Substitutions in a minibinder against an HTH crp-type domain-containing protein

The target is an HTH crp-type domain-containing protein.

Target sequence: MNEWIGQVLPFWKDLTETEKQMLLTHTALEEYEKGVLLHIDGGDCAGVQIVKEGQVRVYITSPSGGEITLYRLVEGDVSILSASCMIKGMDISLDMMMESDTVLYTIPKEIYKKLNDTNTAVKDYTMEMVSERFSDVMWLFNQYVFSNAASRLAGAILEHMALAGEEKFSITHDVLARDMGTAREVVTRLLKQFQTEGYVRLSRGYIEVLDAKALKKI

Starting binder sequence: MSEEIKKEMELFEELKRQLSDALNDDDDDDDDDDDKRYKRIMRLLAKLQRSQIKIILLLDAER

Here is the predicted structure of the unmutated complex.
């Protein structure tokens, strides 16, 4: 934990030995199986979470019951929104779905708050992380304001290709629908159209990207 | 576009302007401490994030 935490947290070198010890002593390790759902209440949260291993989908649920993916977290990513109860005015409730077997480190909110209140490097990091998460969601925001369903599907396909590191990857139409905030039937219909146009090839449980440049232009 | 979405978009733009002002406010006439400036910036970012998510939910509901 010590070596890895120091590599992930940029402010580590600016902590006193007392501050380092406080963080190491109180940071918890938690293991979750694929498929576990964690609900983060904007008014009551566990603290700042760091992904040691796995892939986590962070999303909100619309009033109609649809899921809207905000972003995904992978090894080394910090979930600052899961600590929203510590930031005045940011009481955002969200869900975290473990898309793989996942290992999280959790810095308790009381410990992180103490570091943040007394250490300027920690304050700068917190502001940077909040700004980064805002920027991540801003990409989705722009899709809702200025893009259509075909553009959103193309974007979701490209995101999953990047996460997988391969042009052919495993994904369901339901997952894509949740990413887009739309019905599965819309995704299925658009995927068939994309295949007809030669942008993708579809097989059971898989999508292969044939023309990423074309998808970027949709 | 509904009047609720238009109103929330106006709030979002106003919050962006206030954040820009807070980030560019390098007047060091008050040395009370940087803590006040930090808290103002963080509060504006928090309000922006909430507004951003509210707009997404409102637009999703119209589809």
């Amino acid at each position: 934990m010590n070596e890895w935490i120091g590599q992930v947290l940029p402010f580590w070198k600016d902590l006193t030995e007392t501050e380092k010890q406080m963080l190491l002593t109180h940071t918890a390790l938690e293991e979750y199986e694929k498929g576990v759902l964690l609900h983060i209440d904007g008014g009551d949260c566990a603290g700042v979470q760091i992904v040691k291993e796995g892939q986590v989908r962070v999303y909100i649920t619309s009033p109609s019951g649809g899921e809207i993916t905000l972003y995904r977290l992978v090894e080394g990513d910090v979930s600052i929104l899961s600590a929203s109860c510590m930031i005045k005015g940011m009481d955002i409730s969200l869900d975290m779905m473990m898309e793989s077997d996942t290992v999280l480190y959790t810095i308790p909110k009381e410990i992180y708050k103490k570091l943040n209140d007394t250490n300027t490097a920690v304050k700068d990091y917190t502001m940077e992380m909040v700004s980064e998460r805002f920027s991540d969601v801003m990409w989705l925001f722009n899709q809702y304001v200025f893009s259509n369903a075909a553009s959103r599907l193309a974007g979701a396909i490209l995101e999953h290709m990047a996460l997988a590191g391969e042009e052919k990857f495993s994904i369901t139409h339901d997952v894509l629908a949740r990413d887009m905030g739309t019905a599965r039937e819309v995704v299925t219909r658009l995927l068939k159209q994309f295949q007809t146009e030669g942008y993708v090839r579809l097989s059971r449980g898989y999508i292969e990207v044939l023309d990423a440049k074309a998808l970027k232009k949709i | 576009m509904s009047e609720e979405i238009k109103k929330e978009m106006e709030l979002f733009e106003e919050l962006k302007r206030q954040l820009s002002d807070a980030l560019n406010d390098d007047d060091d006439d008050d040395d009370d401490d940087d803590d006040k400036r930090y808290k103002r910036i963080m509060r504006l970012l928090a309000k922006l994030q909430r507004s951003q998510i509210k707009i997404i939910l409102l637009l999703d509901a119209e589809r």

All structures and binding outcomes described here are computed predictions rather than measurements.

The first mutant, p.Met42Ala, is flagged for a large predicted loss of affinity. In the starting design, Met42 on the binder's second helix lies against the target's Ile87, Met127 and Val130. With alanine, the binder cannot be placed reliably on the target, which suggests that this hydrophobic patch needs more than a methyl group to cover it. The starting design remains the current lead.

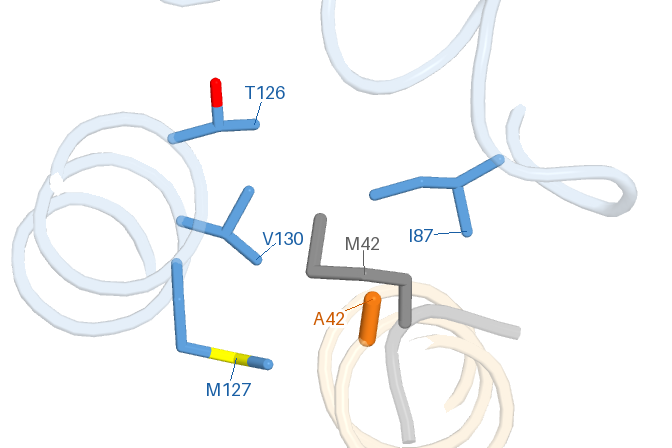
Binder substitution p.Met42Ala, with the old side chain in gray, the new one in orange, and target residues Ile87, Thr126, Met127 and Val130 in blue. Each close-up shows one of several predicted models, with close polar atoms joined by dashes; the text goes by what most predictions agree on, which may be fewer bonds.

For p.Asp35Pro + p.Gln49Met + p.Arg50Lys + p.Ile55Phe, predicted affinity declines steeply. In the current lead, Asp35 and Arg50 form salt bridges with target Lys123 and Asp91, respectively, Gln49 hydrogen-bonds to the backbone of target Phe134, and Ile55 meets target Phe141. The mutant has no dependable binding mode. Proline removes a charge and may disturb the second helix, but its effect cannot be separated from the others.

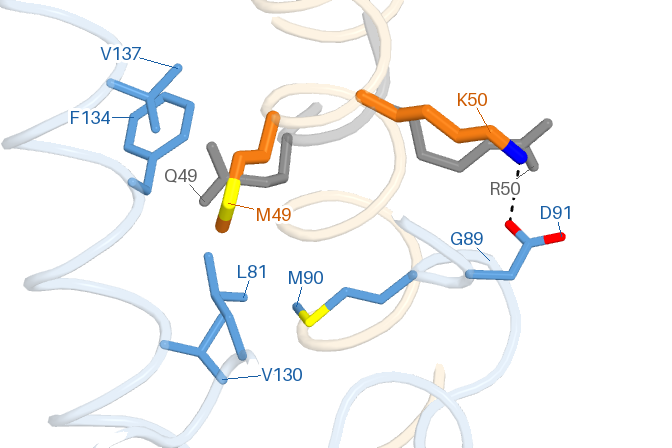
Binder substitutions p.Gln49Met and p.Arg50Lys near target Leu81, Met90, Asp91 and Phe134.

Modelled binding after p.Ile55Thr moves neither up nor down to any clear degree, and the current lead is kept. Threonine rests against target Phe141, as isoleucine does. Both branch at the beta carbon, so a similar shape may be enough to preserve the contact despite the added hydroxyl.

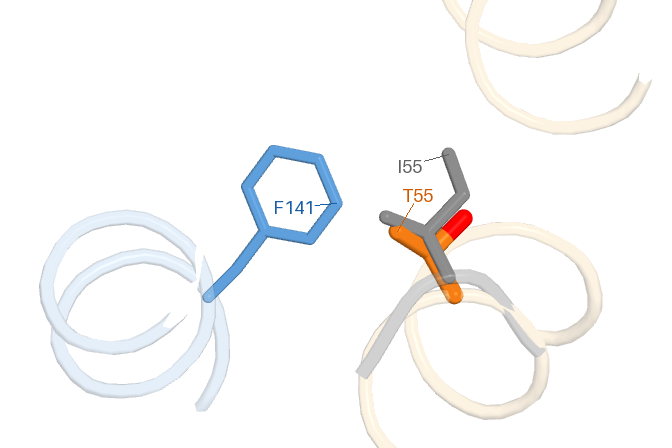
Binder substitution p.Ile55Thr beside target Phe141.

The verdict on p.Ile55Met is much poorer predicted binding. No trustworthy complex emerges, so the fate of the contact with target Phe141 is unknown. Since threonine is tolerated and methionine is not, a compact, branched shape appears to matter more here than hydrophobicity alone.

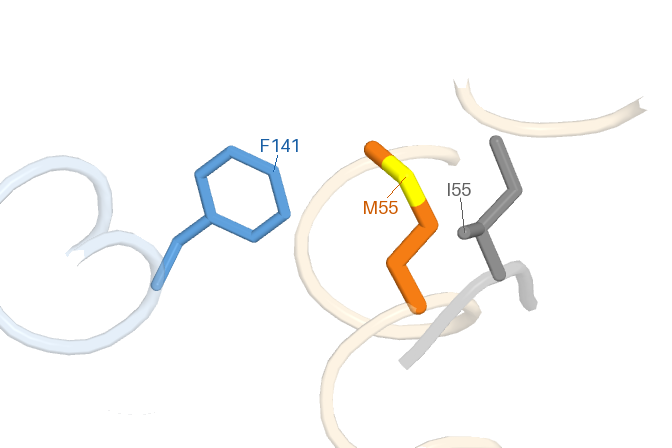
Binder substitution p.Ile55Met beside target Phe141.

The combination p.Ala46His + p.Arg50His + p.Gln52Phe + p.Arg63Tyr severely compromises predicted affinity. In the current lead, Ala46 and Arg50 face the target loop from Gly89 to Ile92, Gln52 hydrogen-bonds to the backbone of target Phe134, and the terminal Arg63 leans on target Tyr144. The mutant's placement is uncertain. The new rings could crowd these sites or cost polar interactions, but no single substitution can be blamed.

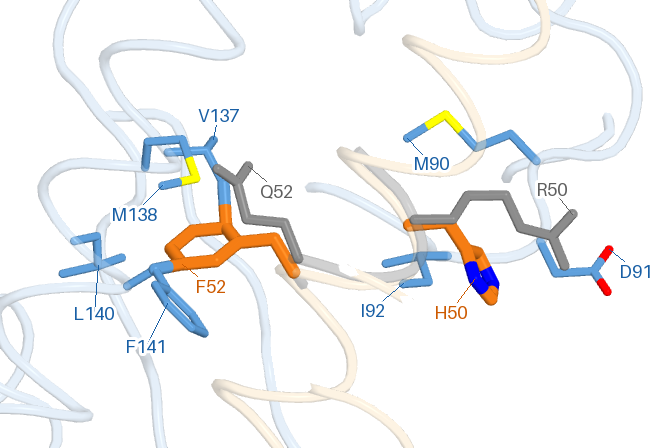
Binder substitutions p.Gln52Phe and p.Arg50His near target Met90, Asp91, Val137 and Phe141.

A large predicted loss is flagged for p.Phe12Gln + p.Leu48Pro + p.Ile53Val + p.Arg63Pro. Phe12, on the binder's first helix, originally covers target Phe134, Met138 and Phe141, while binder Leu48, Ile53 and Arg63 touch target Phe134, Ile92 and Tyr144, respectively. No reliable arrangement is found for the mutant. Losing an aromatic ring and putting proline in the middle of the second helix are both plausible causes.

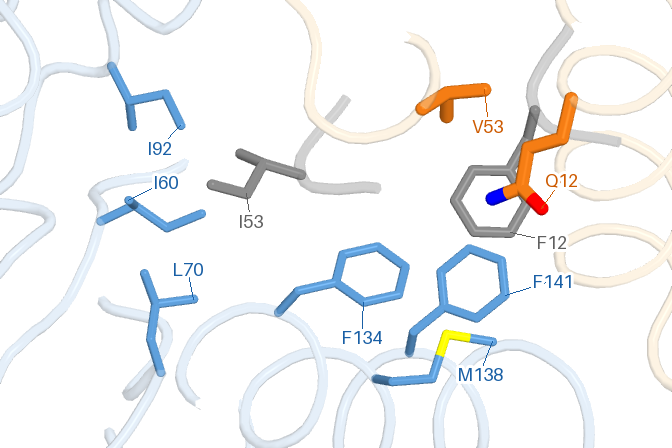
Binder substitutions p.Phe12Gln and p.Ile53Val, with the mutant laid onto the earlier design's pose, near target Ile92, Phe134, Met138 and Phe141.

For the p.Asp60Leu mutant, computed affinity falls sharply. Asp60, near the end of the binder's second helix, contacts target Ile68 and hydrogen-bonds to target Tyr144. Leucine keeps the Ile68 contact but leaves Tyr144 for target Ser62, Gly66, Glu67 and Gly181, and binder Ile56 loses touch with target Leu140. A nonpolar side chain among these small or polar neighbors probably cannot make up for the lost hydrogen bond.

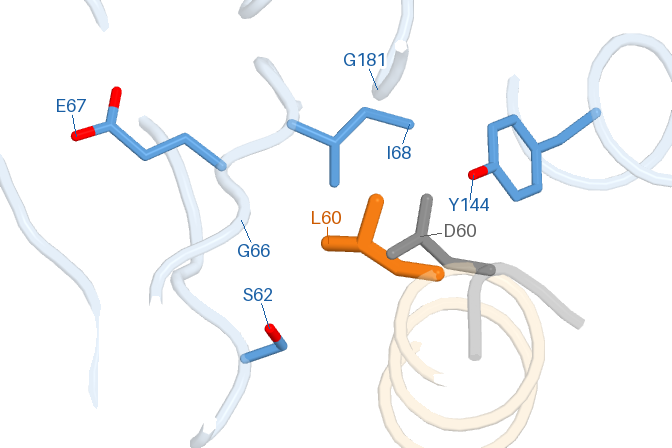
Binder substitution p.Asp60Leu among target Ser62, Gly66, Glu67, Ile68, Tyr144 and Gly181.

After p.Tyr38Glu + p.Arg50Asn + p.Ile56Met + p.Arg63Lys, modelled binding moves far below that of the current lead. Binder Tyr38 hydrogen-bonds to target Asn116 and the backbone of target Lys123, and lies against target Met127. Glutamate gives up these interactions and brings a negative charge close to target Asp124. Binder Met56 lacks isoleucine's contact with target Ile68, Lys63 only grazes target Tyr144, and Phe12 parts from target Phe134 and Met138. Binder Asn50 replaces the salt bridge to target Asp91 with a hydrogen bond. Repulsion and lost packing at position 38 are likely contributors, though neither is tested alone.

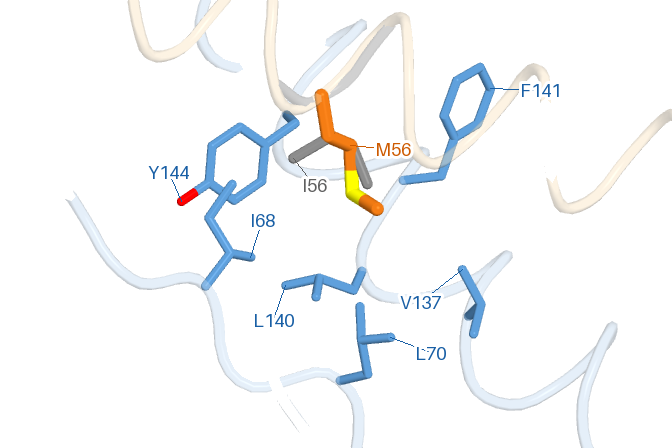
Binder substitution p.Ile56Met, with the old binder laid onto the new pose, near target Ile68, Leu140, Phe141 and Tyr144.

The set p.Ile41Val + p.Leu45Phe + p.Lys47Ala + p.Ile56His greatly weakens predicted affinity. In the current lead, Ile41 meets target Met127, Leu45 meets target Val130, and Lys47 hardly reaches target Gly89. Binder Ile56 nestles among target Ile68, Leu140, Phe141 and Tyr144. A polar histidine may suit that hydrophobic pocket poorly, but with several changes and no credible model of the complex, the cause stays open.

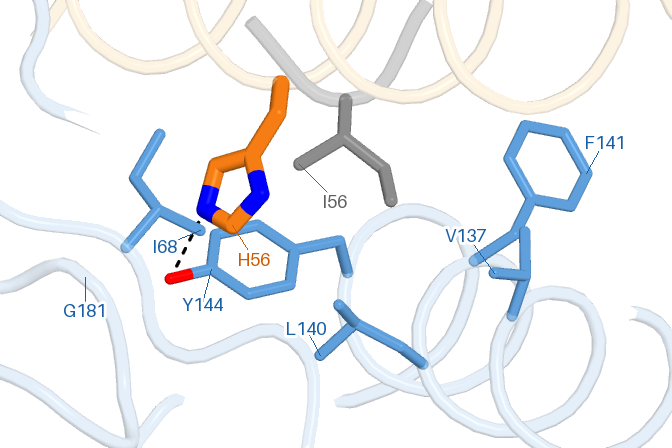
Binder substitution p.Ile56His among target Ile68, Leu140, Phe141 and Tyr144.

The result for p.Ile56Phe is far poorer predicted binding. Phenylalanine keeps the position hydrophobic, yet the binder no longer finds a well-defined placement. The pocket between target Ile68, Leu140, Phe141 and Tyr144 therefore seems to select for the shape of isoleucine, a reading consistent with the mutants that carry methionine or histidine here.

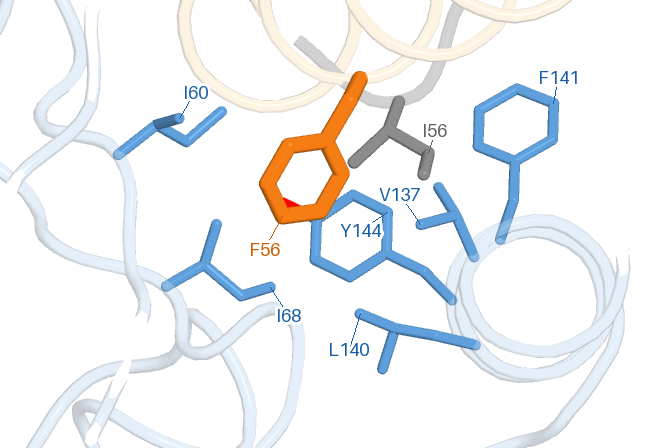
Binder substitution p.Ile56Phe among target Ile60, Ile68, Leu140, Phe141 and Tyr144.

The mutant p.Phe12Met + p.Ile41Ser + p.Gln49Trp + p.Gln52Ile is flagged for a predicted loss of affinity. Binder Trp49 spreads over target Leu81, Met90, Ile92, Arg133, Phe134 and Val137, but replacing the glutamines removes their hydrogen bonds to the Phe134 backbone. Binder Ile52 trades target Phe141 for Met138, Met12 retains only target Phe141, and Ser41 scarcely reaches target Met127. These losses may outweigh whatever the tryptophan adds. The starting design is still the current lead.

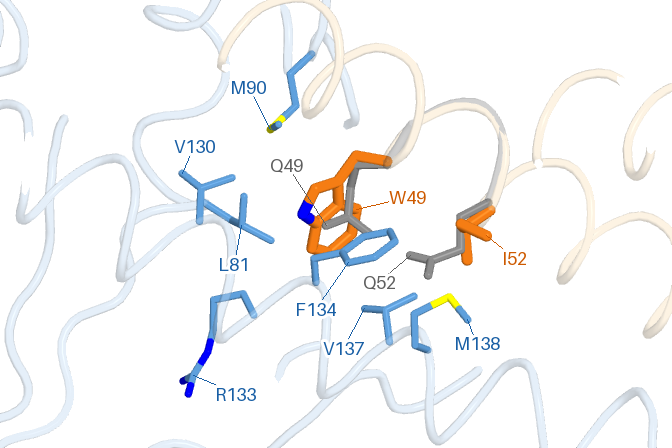
Binder substitutions p.Gln49Trp and p.Gln52Ile near target Leu81, Met90, Arg133, Phe134, Val137 and Met138.

For p.Leu45Tyr, predicted affinity improves. Leucine at this position in the second helix touches only target Val130. Tyrosine keeps that contact, extends to target Ser131 and Phe134, and hydrogen-bonds to the serine. Binder Gln49 loses its interactions with target Phe134, while binder Arg43 is no longer close to the like charge of target Lys88. A ring tipped with a hydroxyl appears well suited to a hydrophobic surface bordered by a serine. This mutant becomes the current lead.

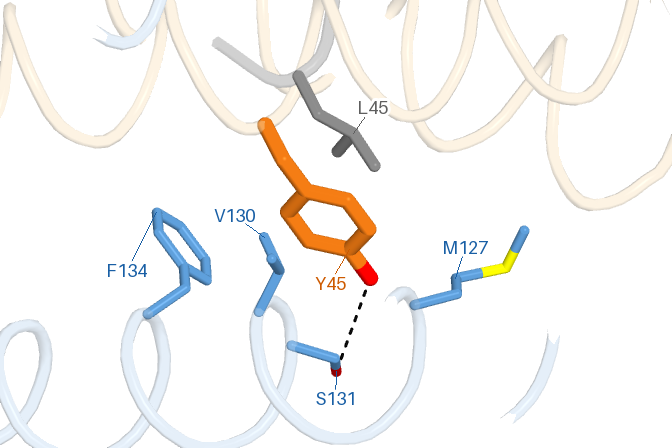
Binder substitution p.Leu45Tyr beside target Met127, Val130, Ser131 and Phe134.

With p.Tyr38Trp + p.Ala46Gly + p.Gln49Ile + p.Leu57Ala added to the current lead, modelled binding moves upward. Binder Trp38 loses tyrosine's hydrogen bond to target Asn116 but keeps the one to the Lys123 backbone, and its larger ring also reaches target Ile87 and Thr126. Binder Ile49 retains target Leu81 and Ile92 and regains Phe134. Binder Gly46 and Ala57 make only glancing contact, where Ala46 met target Gly89 and Met90 and Leu57 met target Ile60 and Ser62.

Elsewhere, binder Met9, Met42 and Arg43 gain contacts with target Val145, Met90 and Gly89, respectively. Target Phe134 loses its contact with binder Phe12 and its hydrogen bond with binder Gln52, and binder Ile53 leaves target Ile92. Broader hydrophobic packing at positions 38 and 49 could explain the gain, but the credit belongs to the set. All four substitutions join Tyr45 in the current lead.

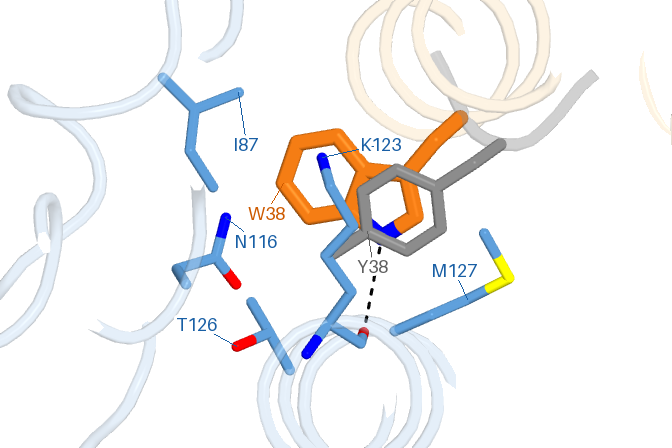
Binder substitution p.Tyr38Trp among target Ile87, Asn116, Lys123, Thr126 and Met127.

The p.Arg50Lys substitution leaves predicted affinity about the same. In the current lead, Arg50 hydrogen-bonds to the backbone of target Gly89 and Met90. Lysine does likewise and also touches target Ile92, while binder Arg43 loses contact with target Gly89. Either long, positively charged donor seems able to serve this loop, and the substitution is not carried forward.

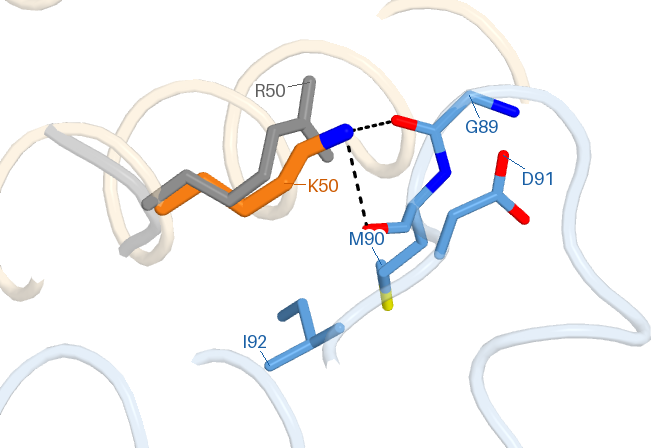
Binder substitution p.Arg50Lys beside target Gly89, Met90, Asp91 and Ile92.

The verdict on p.Gln52Trp is much weaker predicted binding. Binder Gln52 lies against target Phe134, Val137, Met138 and Phe141. Tryptophan keeps Val137 and Phe141 but exchanges the others for target Ile60, Leu70 and Leu140. Binder Met9 also loses target Phe141 and Val145, and binder Met42 loses target Met90. The bulky ring may be accommodated only at the expense of packing elsewhere, and glutamine is retained.

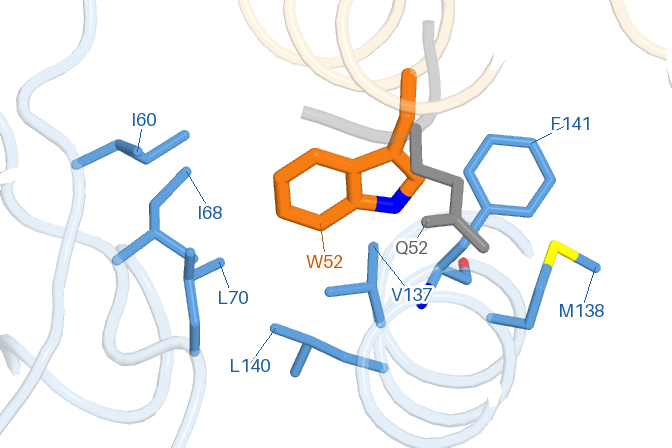
Binder substitution p.Gln52Trp among target Ile60, Leu70, Val137, Leu140 and Phe141.

The best design overall thus carries p.Tyr38Trp + p.Leu45Tyr + p.Ala46Gly + p.Gln49Ile + p.Leu57Ala. It is predicted to bind far better than the starting design, and its interface is modelled with confidence.

Final binder sequence: MSEEIKKEMELFEELKRQLSDALNDDDDDDDDDDDKRWKRIMRLYGKLIRSQIKIIALLDAER

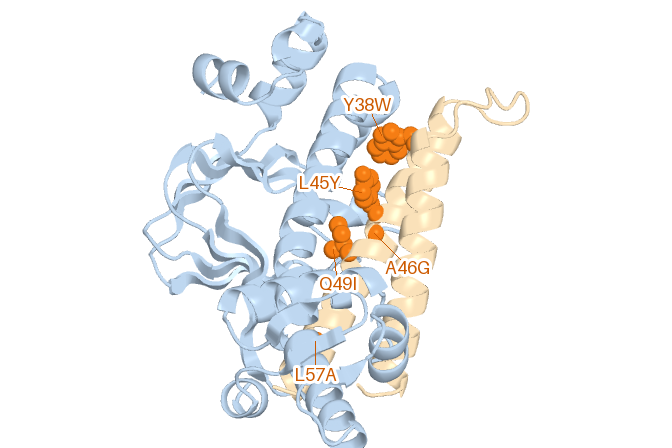
The whole final complex, with the target in pale blue, the binder in pale orange and the side chains that differ from the start as orange spheres.

The predictions favor a binder whose second helix lays a largely hydrophobic face along the target from Lys123 to Tyr144, supported by Met9 and Phe12 from its first helix. At one end, they favor a large aromatic residue at binder position 38, methionine at 42 against target Ile87, Met127 and Val130, and tyrosine at 45 reaching target Ser131 and Phe134. Of the adopted changes, only Tyr45 is shown to help on its own. In the middle, isoleucine fits at 49, arginine or lysine at 50 supplies hydrogen bonds to the target loop, and glutamine suits 52. At the far end, the preference is for a beta-branched residue at 55, isoleucine at 56, and aspartate at 60 to hydrogen-bond with target Tyr144. Small residues at 46 and 57 are acceptable, at least alongside Trp38 and Ile49.

The predictions argue against trimming position 42 to alanine, and against tryptophan at 52, methionine at 55, phenylalanine at 56 or leucine at 60. More tentatively, since they appear only in combinations, prolines within the second helix and a negative charge near target Asp124 are also best avoided.